# A minibinder against a putative TetR family transcriptional regulator

The starting design is a 74-residue minibinder that meets its target, a putative TetR family transcriptional regulator, with the end of helix 3, the following loop and one face of helix 4. All structures and effects on binding are computed, so they are plausible estimates rather than measurements.

Target sequence: MDTGSPPEPASPTADRLVEATRDLLWERGYTGTSPKAIQQRAGAGQGSMYHHFTGKPDLALAAITRTAAELRAVADGLLSGPGTAVERVTAYLRRERDVLRGCPIGRLTQDPEVMADPELRAPVEQTLGWLRGRLAEVLAEGRASGELPPSVDPSGTAATVVAVLQGGYVLARAAGGTDPFDQAVTGLIALLAPPPQPQAPQPQTPQPQTPQPRNPGTAQPSNASPKDDGPC

Starting binder: SFEDLLRVLGRDLAQFNLATDIDEPEAVLRRAARAFGYDPDDYVNAFREMRANGWGDPDADAQDLVAYLRVKLG

Backbone model:
Amino acid sequence: MDTGSPPEPASPTADRLVEATRDLLWERGYTGTSPKAIQQRAGAGQGSMYHHFTGKPDLALAAITRTAAELRAVADGLLSGPGTAVERVTAYLRRERDVLRGCPIGRLTQDPEVMADPELRAPVEQTLGWLRGRLAEVLAEGRASGELPPSVDPSGTAATVVAVLQGGYVLARAAGGTDPFDQAVTGLIALLAPPPQPQAPQPQTPQPQTPQPRNPGTAQPSNASPKDDGPC
Amino acid sequence: SFEDLLRVLGRDLAQFNLATDIDEPEAVLRRAARAFGYDPDDYVNAFREMRANGWGDPDADAQDLVAYLRVKLG
Repeated sequence: MDTGSPPEPASPTADRLVEATRDLLWERGYTGTSPKAIQQRAGAGQGSMYHHFTGKPDLALAAITRTAAELRAVADGLLSGPGTAVERVTAYLRRERDVLRGCPIGRLTQDPEVMADPELRAPVEQTLGWLRGRLAEVLAEGRASGELPPSVDPSGTAATVVAVLQGGYVLARAAGGTDPFDQAVTGLIALLAPPPQPQAPQPQTPQPQTPQPRNPGTAQPSNASPKDDGPC
Repeated sequence: SFEDLLRVLGRDLAQFNLATDIDEPEAVLRRAARAFGYDPDDYVNAFREMRANGWGDPDADAQDLVAYLRVKLG
């Protein structure tokens, strides 16, 4: 159905329940999130969950779907932005993140109940698949334009980008700090940089040249998304 | 009345952990529903449904079940 903006919310209480579930899934995973914890976090009255949702999987699906929509919007906004393919991928890699909290979608791949339930697994797989496909499209544009060499594999490189982000979250959690994530992102950006262009063959005869005017570099501020806790 | 039945169930089920106790809560539901003139199967089926839908684990108590019954059978 329509995945743009949701229809008018059925109630503010249903919205609070979904938002509480998003927060708890990110912090504790699906298995670690009890219905009572959801109700308490949402400040919802007894019975509200049962009124608005059929079951815990139904409520979790709503939460995962909303989280996935936010991830797509942020990623597509940055990947559709100005600049070369590498600059657009770099903007996505450098956006503000809650690194120690990690990826709210990728984290669910570690939850055995989510992975065993096709209804819950599907949006997780679809979101990560969409992100890899979108990155591959941007990289394919860079290859087609001559920015990136013909040897670049857009699908393989896109998979590498997503794997480095997910692995970076793992390294940061293990270290208790963001440095390993930042190092992984910096290293990946260096690997993505186009090789220096070979110098055009210089004329074989000397030529008088007037000095070129110097242009100071203009750095355009590149903003991460101005929004909240970014999904991956 | 329905609300009187729910009040009795809230008291009579309070001693159970509804995530782990199954047979005793079902027996209480049957007896109380029957005593108030309601179909016992409706109440046992609602309890089973609550658990099957993932609402029971790990910390559901008697008041969670009463709230469920009020929404589903009220």

Binder Asn53 lies against the target loop at Thr54 and Gly55, and binder Trp55 sits between that loop and the neighboring helices. Binder Pro58, Asp59, Asp61 and Asp64 face the stretch from target Ser34 to Lys36. On helix 4, binder Ala67, Tyr68 and Val71 gather around target Tyr50.

## Round 1: p.Asp61Ala

When p.Asp61Ala is applied, contact with the target should weaken sharply. Binder Asp61, in the loop, forms a salt bridge with target Lys36, whereas the variant has no reliable placement. Alanine has no charge, and the bridge from binder Asp64 to the same lysine apparently cannot compensate.

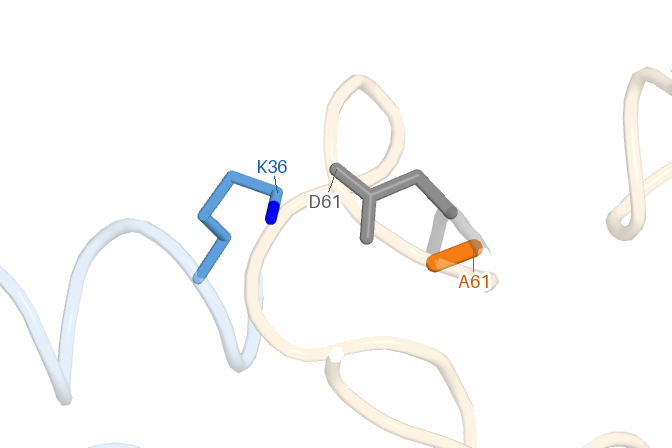
The p.Asp61Ala variant is laid onto the incumbent's pose near target Lys36, with the old side chain gray, the new one orange and the target blue. Only one of the repeated predictions is pictured each time, with dashes for its possible hydrogen bonds; some don't hold up in repeat predictions, and the text doesn't count them.

## Round 2: p.Trp55Ser

With the incumbent as the baseline, p.Trp55Ser greatly lowers predicted affinity. Binder Trp55 touches target Pro35, Met49, Tyr50, Phe53, Thr54, Gly55, Lys56 and Leu59, and hydrogen-bonds to the Thr54 backbone. No dependable complex emerges with serine, which is probably too small and polar for this largely hydrophobic pocket.

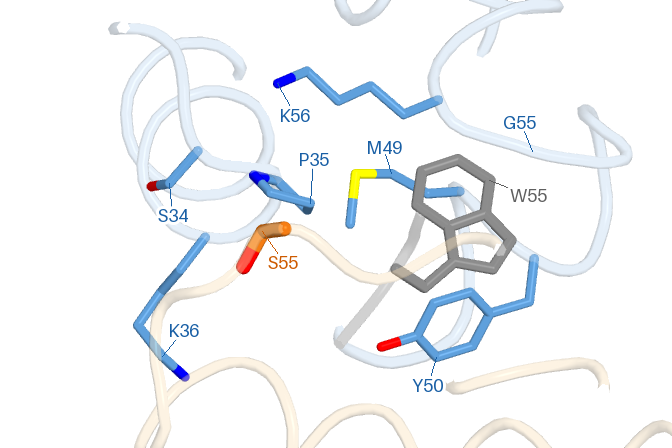
The p.Trp55Ser variant is overlaid on the incumbent's pose among target Ser34, Pro35, Lys36, Met49, Tyr50, Gly55 and Lys56.

## Round 3: p.Asn53Ile and p.Tyr68Phe

The binder is modified through p.Asn53Ile and p.Tyr68Phe, and its computed affinity falls steeply. Binder Asn53 hydrogen-bonds to the backbone of target Thr54, and binder Tyr68 rests on target Tyr50. Isoleucine cannot make that side-chain bond, and phenylalanine keeps the ring but drops the hydroxyl. The variant's placement is uncertain, and either replacement could be responsible.

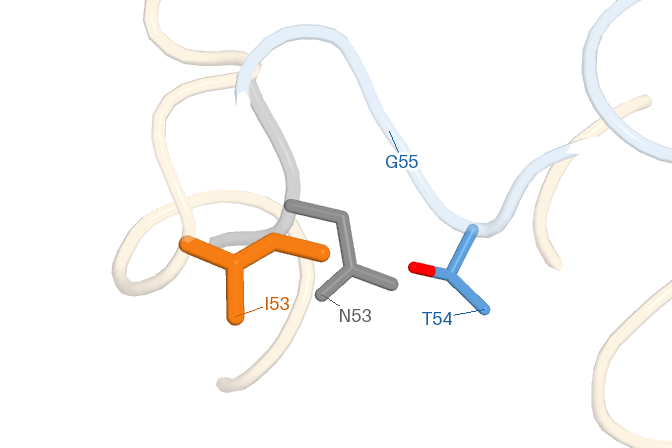
The p.Asn53Ile replacement appears beside target Thr54 and Gly55.

## Round 4: p.Asn53Gly

With p.Asn53Gly, binding is expected to weaken. Glycine retains the backbone-to-backbone hydrogen bond with target Lys56, but gives up the bond to Thr54 and the packing against Thr54 and Gly55. Nearby, binder Asp57 gains contact with target Pro35 while binder Pro58 leaves target Ser34. The asparagine side chain seems useful, although the modelled complex survives without it.

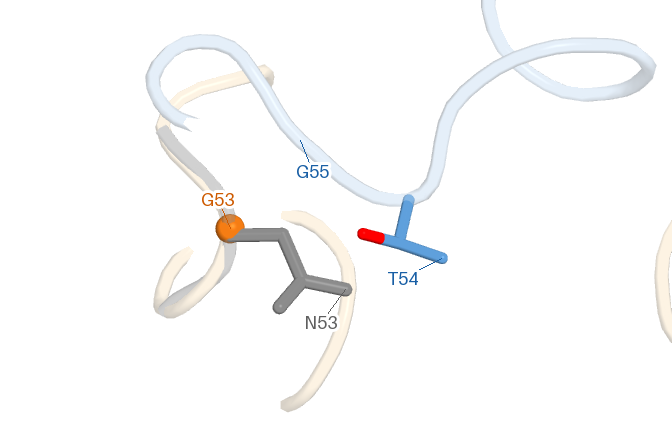
The p.Asn53Gly replacement is shown with target Thr54 and Gly55.

## Round 5: p.Trp55Glu and p.Tyr68Phe

Relative to the incumbent, p.Trp55Glu with p.Tyr68Phe lowers predicted affinity severely. No trustworthy arrangement results. Trading the pocket-filling indole for a carboxylate is a likely cause, but this round cannot separate it from the altered ring beside target Tyr50.

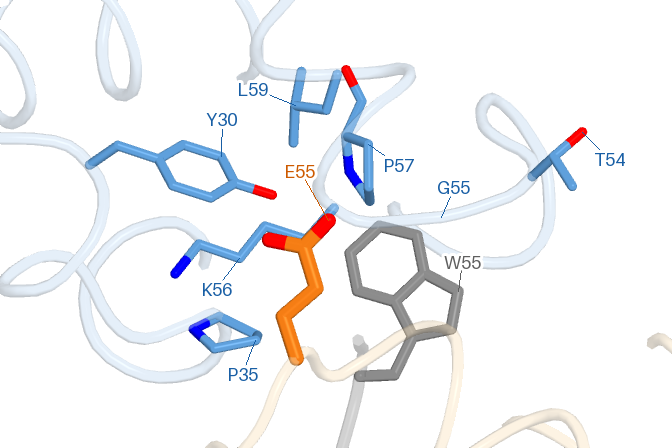
The p.Trp55Glu replacement is laid onto the incumbent's pose with target Tyr30, Pro35, Thr54, Gly55, Lys56, Pro57 and Leu59.

## Round 6: p.Asp61Tyr and p.Tyr68Met

The binder takes p.Asp61Tyr and p.Tyr68Met, and its modelled affinity drops sharply. The pair removes both a charge partner for target Lys36 and an aromatic neighbor for target Tyr50, leaving the pose unresolved. This agrees with round 1 on the value of binder Asp61, though neither replacement is isolated.

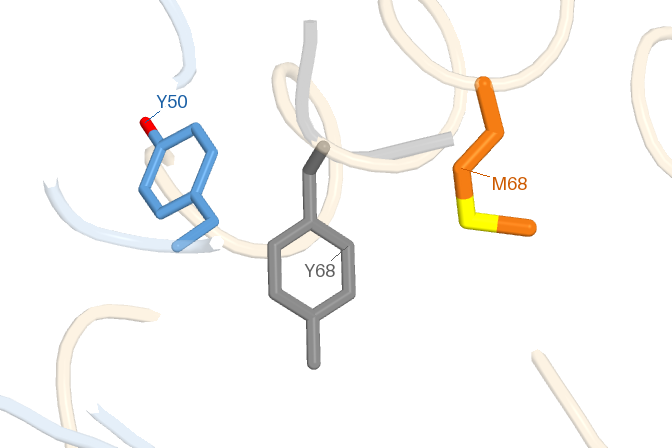
The p.Tyr68Met replacement is overlaid on the incumbent's pose beside target Tyr50.

## Round 7: p.Trp55Glu

When p.Trp55Glu is applied alone, binding should become much weaker. The extensive packing of tryptophan gives way to no credible pose, plausibly because burying a charge near target Met49 and Leu59 is costly. This replacement suffices for a loss like that of round 5, so the effect of p.Tyr68Phe remains unknown.

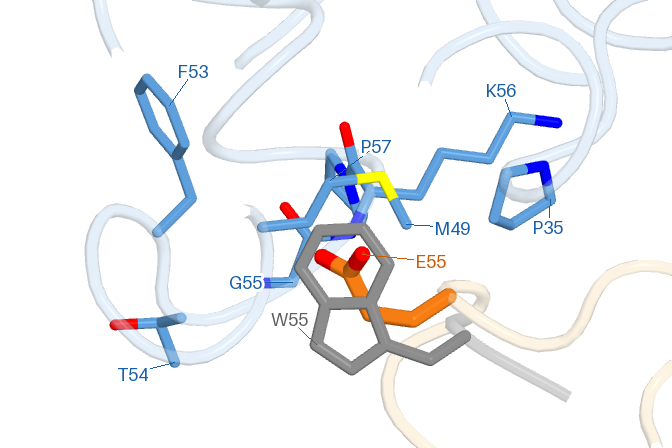
The p.Trp55Glu variant is set onto the incumbent's pose among target Pro35, Met49, Phe53, Thr54, Gly55, Lys56 and Pro57.

## Round 8: p.Val71Asp

Against the incumbent, p.Val71Asp greatly reduces expected affinity. Binder Val71, on helix 4, nestles against target Gly47, Tyr50 and His51, while the variant cannot be placed with confidence. Aspartate is similar in size, which suggests that this patch needs a nonpolar surface. Its poor fit to helices may also contribute.

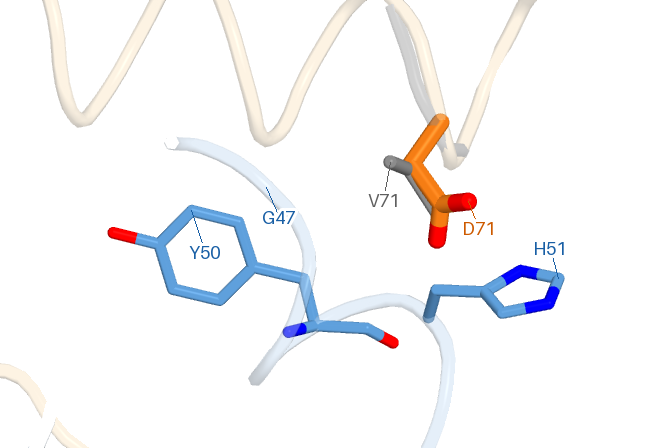
The p.Val71Asp variant is laid onto the incumbent's pose by target Gly47, Tyr50 and His51.

## Round 9: p.Lys72Arg

The binder is altered by p.Lys72Arg, and its predicted affinity holds about steady. Binder Lys72, on helix 4, only grazes target Tyr50, and arginine makes no lasting contact. A swap that preserves charge at the rim seems to matter little, and the starting design remains the incumbent.

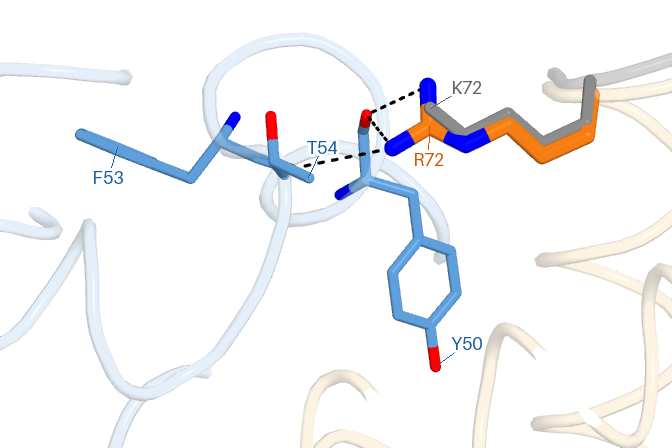
The p.Lys72Arg replacement appears with target Tyr50, Phe53 and Thr54.

## Round 10: p.Asn53Phe and p.Trp55Tyr

Once p.Asn53Phe and p.Trp55Tyr are applied, contact with the target should weaken greatly. Both original binder residues hydrogen-bond to the backbone of target Thr54, and the variant finds no assured position. Phenylalanine lacks the amide, and tyrosine is smaller than tryptophan with its donor placed differently. Either change, or both, may explain the loss.

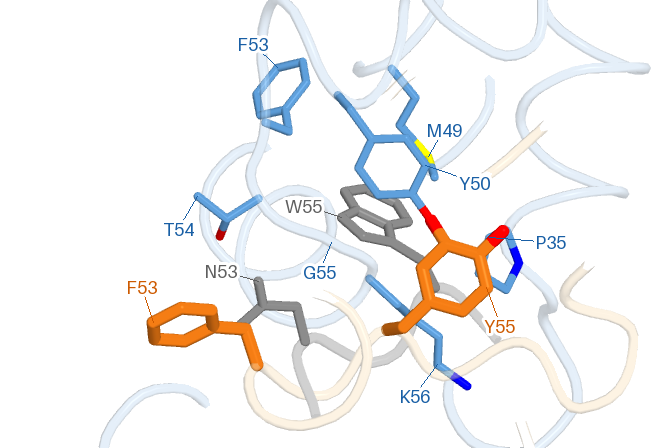
The p.Trp55Tyr and p.Asn53Phe replacements are shown with target Pro35, Met49, Tyr50, Phe53, Thr54, Gly55 and Lys56.

## Round 11: p.Trp55Thr

Compared with the incumbent, p.Trp55Thr lowers computed affinity by a wide margin. As with serine, no reliable complex forms in the prediction. Threonine's extra methyl group presumably falls far short of spanning the pocket from target Pro35 to Tyr50 as the indole does.

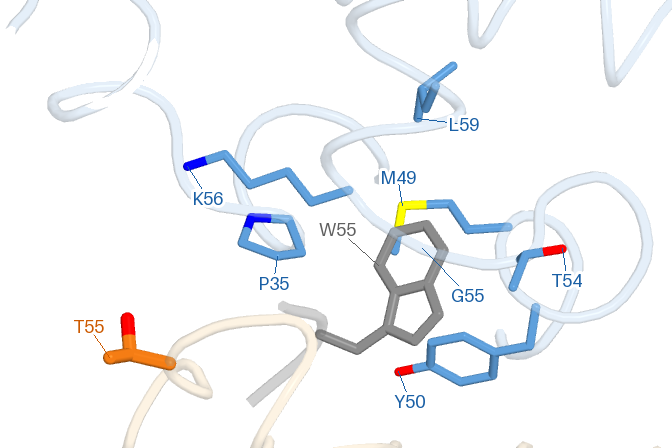
The p.Trp55Thr variant is overlaid on the incumbent's pose among target Pro35, Met49, Tyr50, Thr54, Gly55, Lys56 and Leu59.

## Round 12: p.Pro58Asp and p.Asp59Glu

The binder is modified through p.Pro58Asp and p.Asp59Glu, and its predicted affinity rises greatly. Binder Pro58 leans on target Ser34, whereas Asp58 has no stable contact. Binder Glu59 keeps the hydrogen bond to target Ser34 and packs there instead of on Lys36, and binder Asp57 now meets target Pro35.

Removing proline may let the loop settle, glutamate reaches farther, and extra negative charge may suit the surroundings of target Lys36. Neither replacement can be credited alone. Both carry forward in the new incumbent.

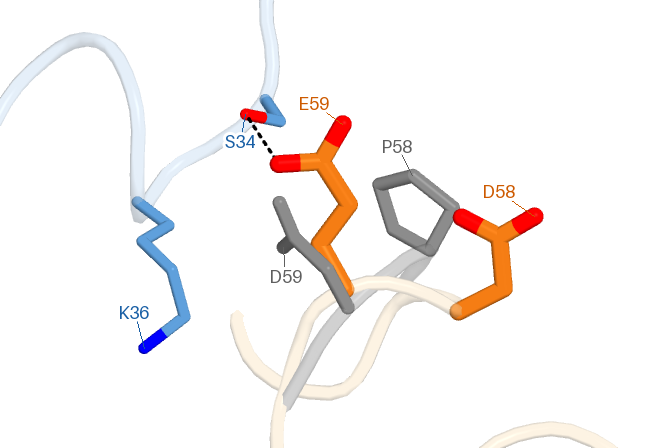
The p.Asp59Glu and p.Pro58Asp replacements appear beside target Ser34 and Lys36.

## Round 13: p.Asp57Met

When p.Asp57Met is applied to the new incumbent, binding should weaken sharply. Binder Asp57 lies against target Pro35, and with methionine the pose becomes doubtful. That contact alone does not explain so large a loss. Aspartate may help shape the loop or supply favorable charge.

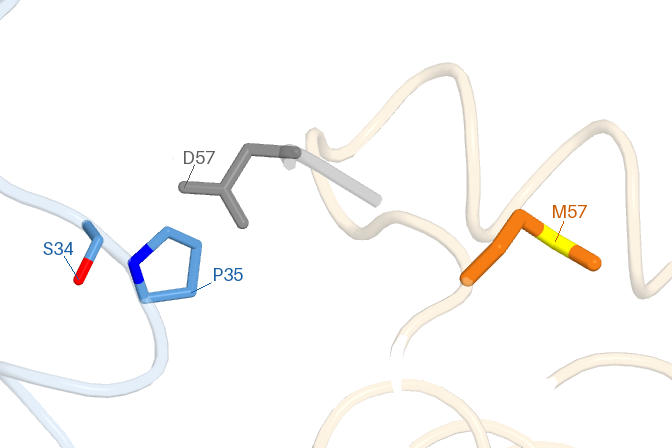
The p.Asp57Met variant is laid onto the incumbent's pose by target Ser34 and Pro35.

## Round 14: p.Trp55Met

With the incumbent as the baseline, p.Trp55Met cuts modelled affinity heavily. Methionine is hydrophobic, yet yields no convincing placement. The pocket appears to need more than a greasy side chain, probably the broad, rigid indole and its hydrogen bond to target Thr54.

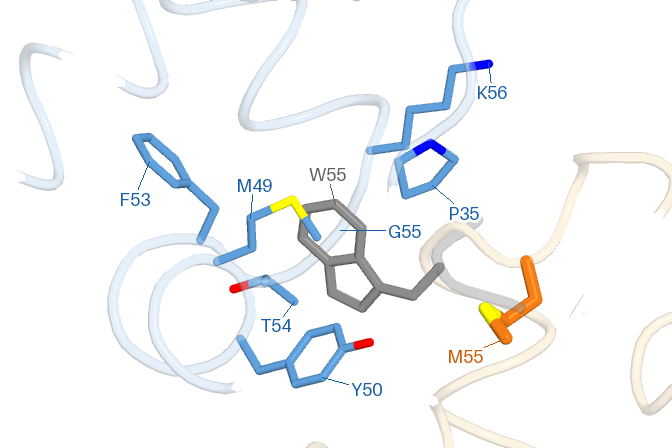
The p.Trp55Met variant is set onto the incumbent's pose among target Pro35, Met49, Tyr50, Phe53, Thr54, Gly55 and Lys56.

## Round 15: p.Gly56Ala

The binder takes p.Gly56Ala, and its expected affinity rises. Neither residue at this loop position touches the target consistently, but binder Asp57 gains contact with target Ser34. The benefit is probably indirect, with alanine restricting a flexible backbone next to binder Trp55. The variant becomes the incumbent.

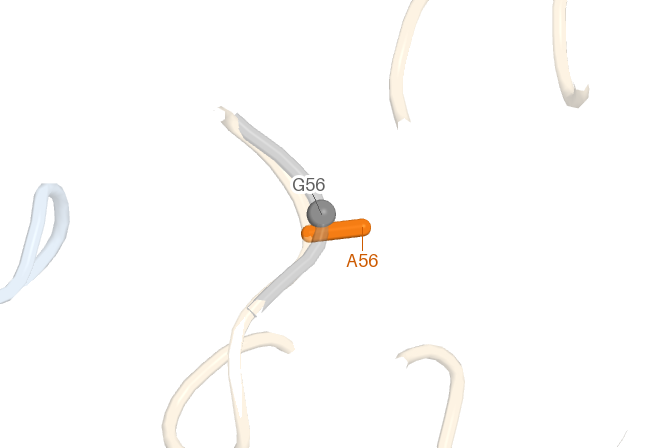
The p.Gly56Ala replacement is shown with no target residue close enough to draw.

## The final design

The best design of the series carries p.Gly56Ala, p.Pro58Asp and p.Asp59Glu. It ranks far above the start in predicted binding, and its interface is modelled with confidence. Binder Glu59 still rests on target Ser34, though without the hydrogen bond.

Final binder: SFEDLLRVLGRDLAQFNLATDIDEPEAVLRRAARAFGYDPDDYVNAFREMRANGWADDEADAQDLVAYLRVKLG

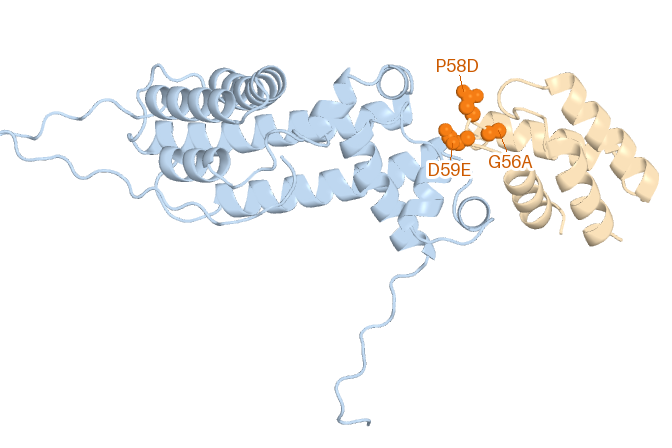
The final complex has the target in pale blue, the binder in pale orange and the side chains that differ from the start as orange spheres.

## What this target wants

The predictions favor tryptophan at binder position 55, filling the pocket and bonding to the backbone of target Thr54, with asparagine at 53 bonding alongside it. They favor aspartate at binder position 61 opposite target Lys36, and nonpolar valine at 71 against target Gly47, Tyr50 and His51. Binder Asp64, Ala67 and Tyr68 complete the interface, although none is varied alone.

In the binder loop, the preferred combination is Ala56 followed by the acidic run Asp57, Asp58 and Glu59, near target Ser34 and Pro35. The predictions argue against small, charged or flexible substitutes for binder Trp55, against stripping the side chain from Asn53, against removing the carboxylate at 57 or 61, and against adding one at 71.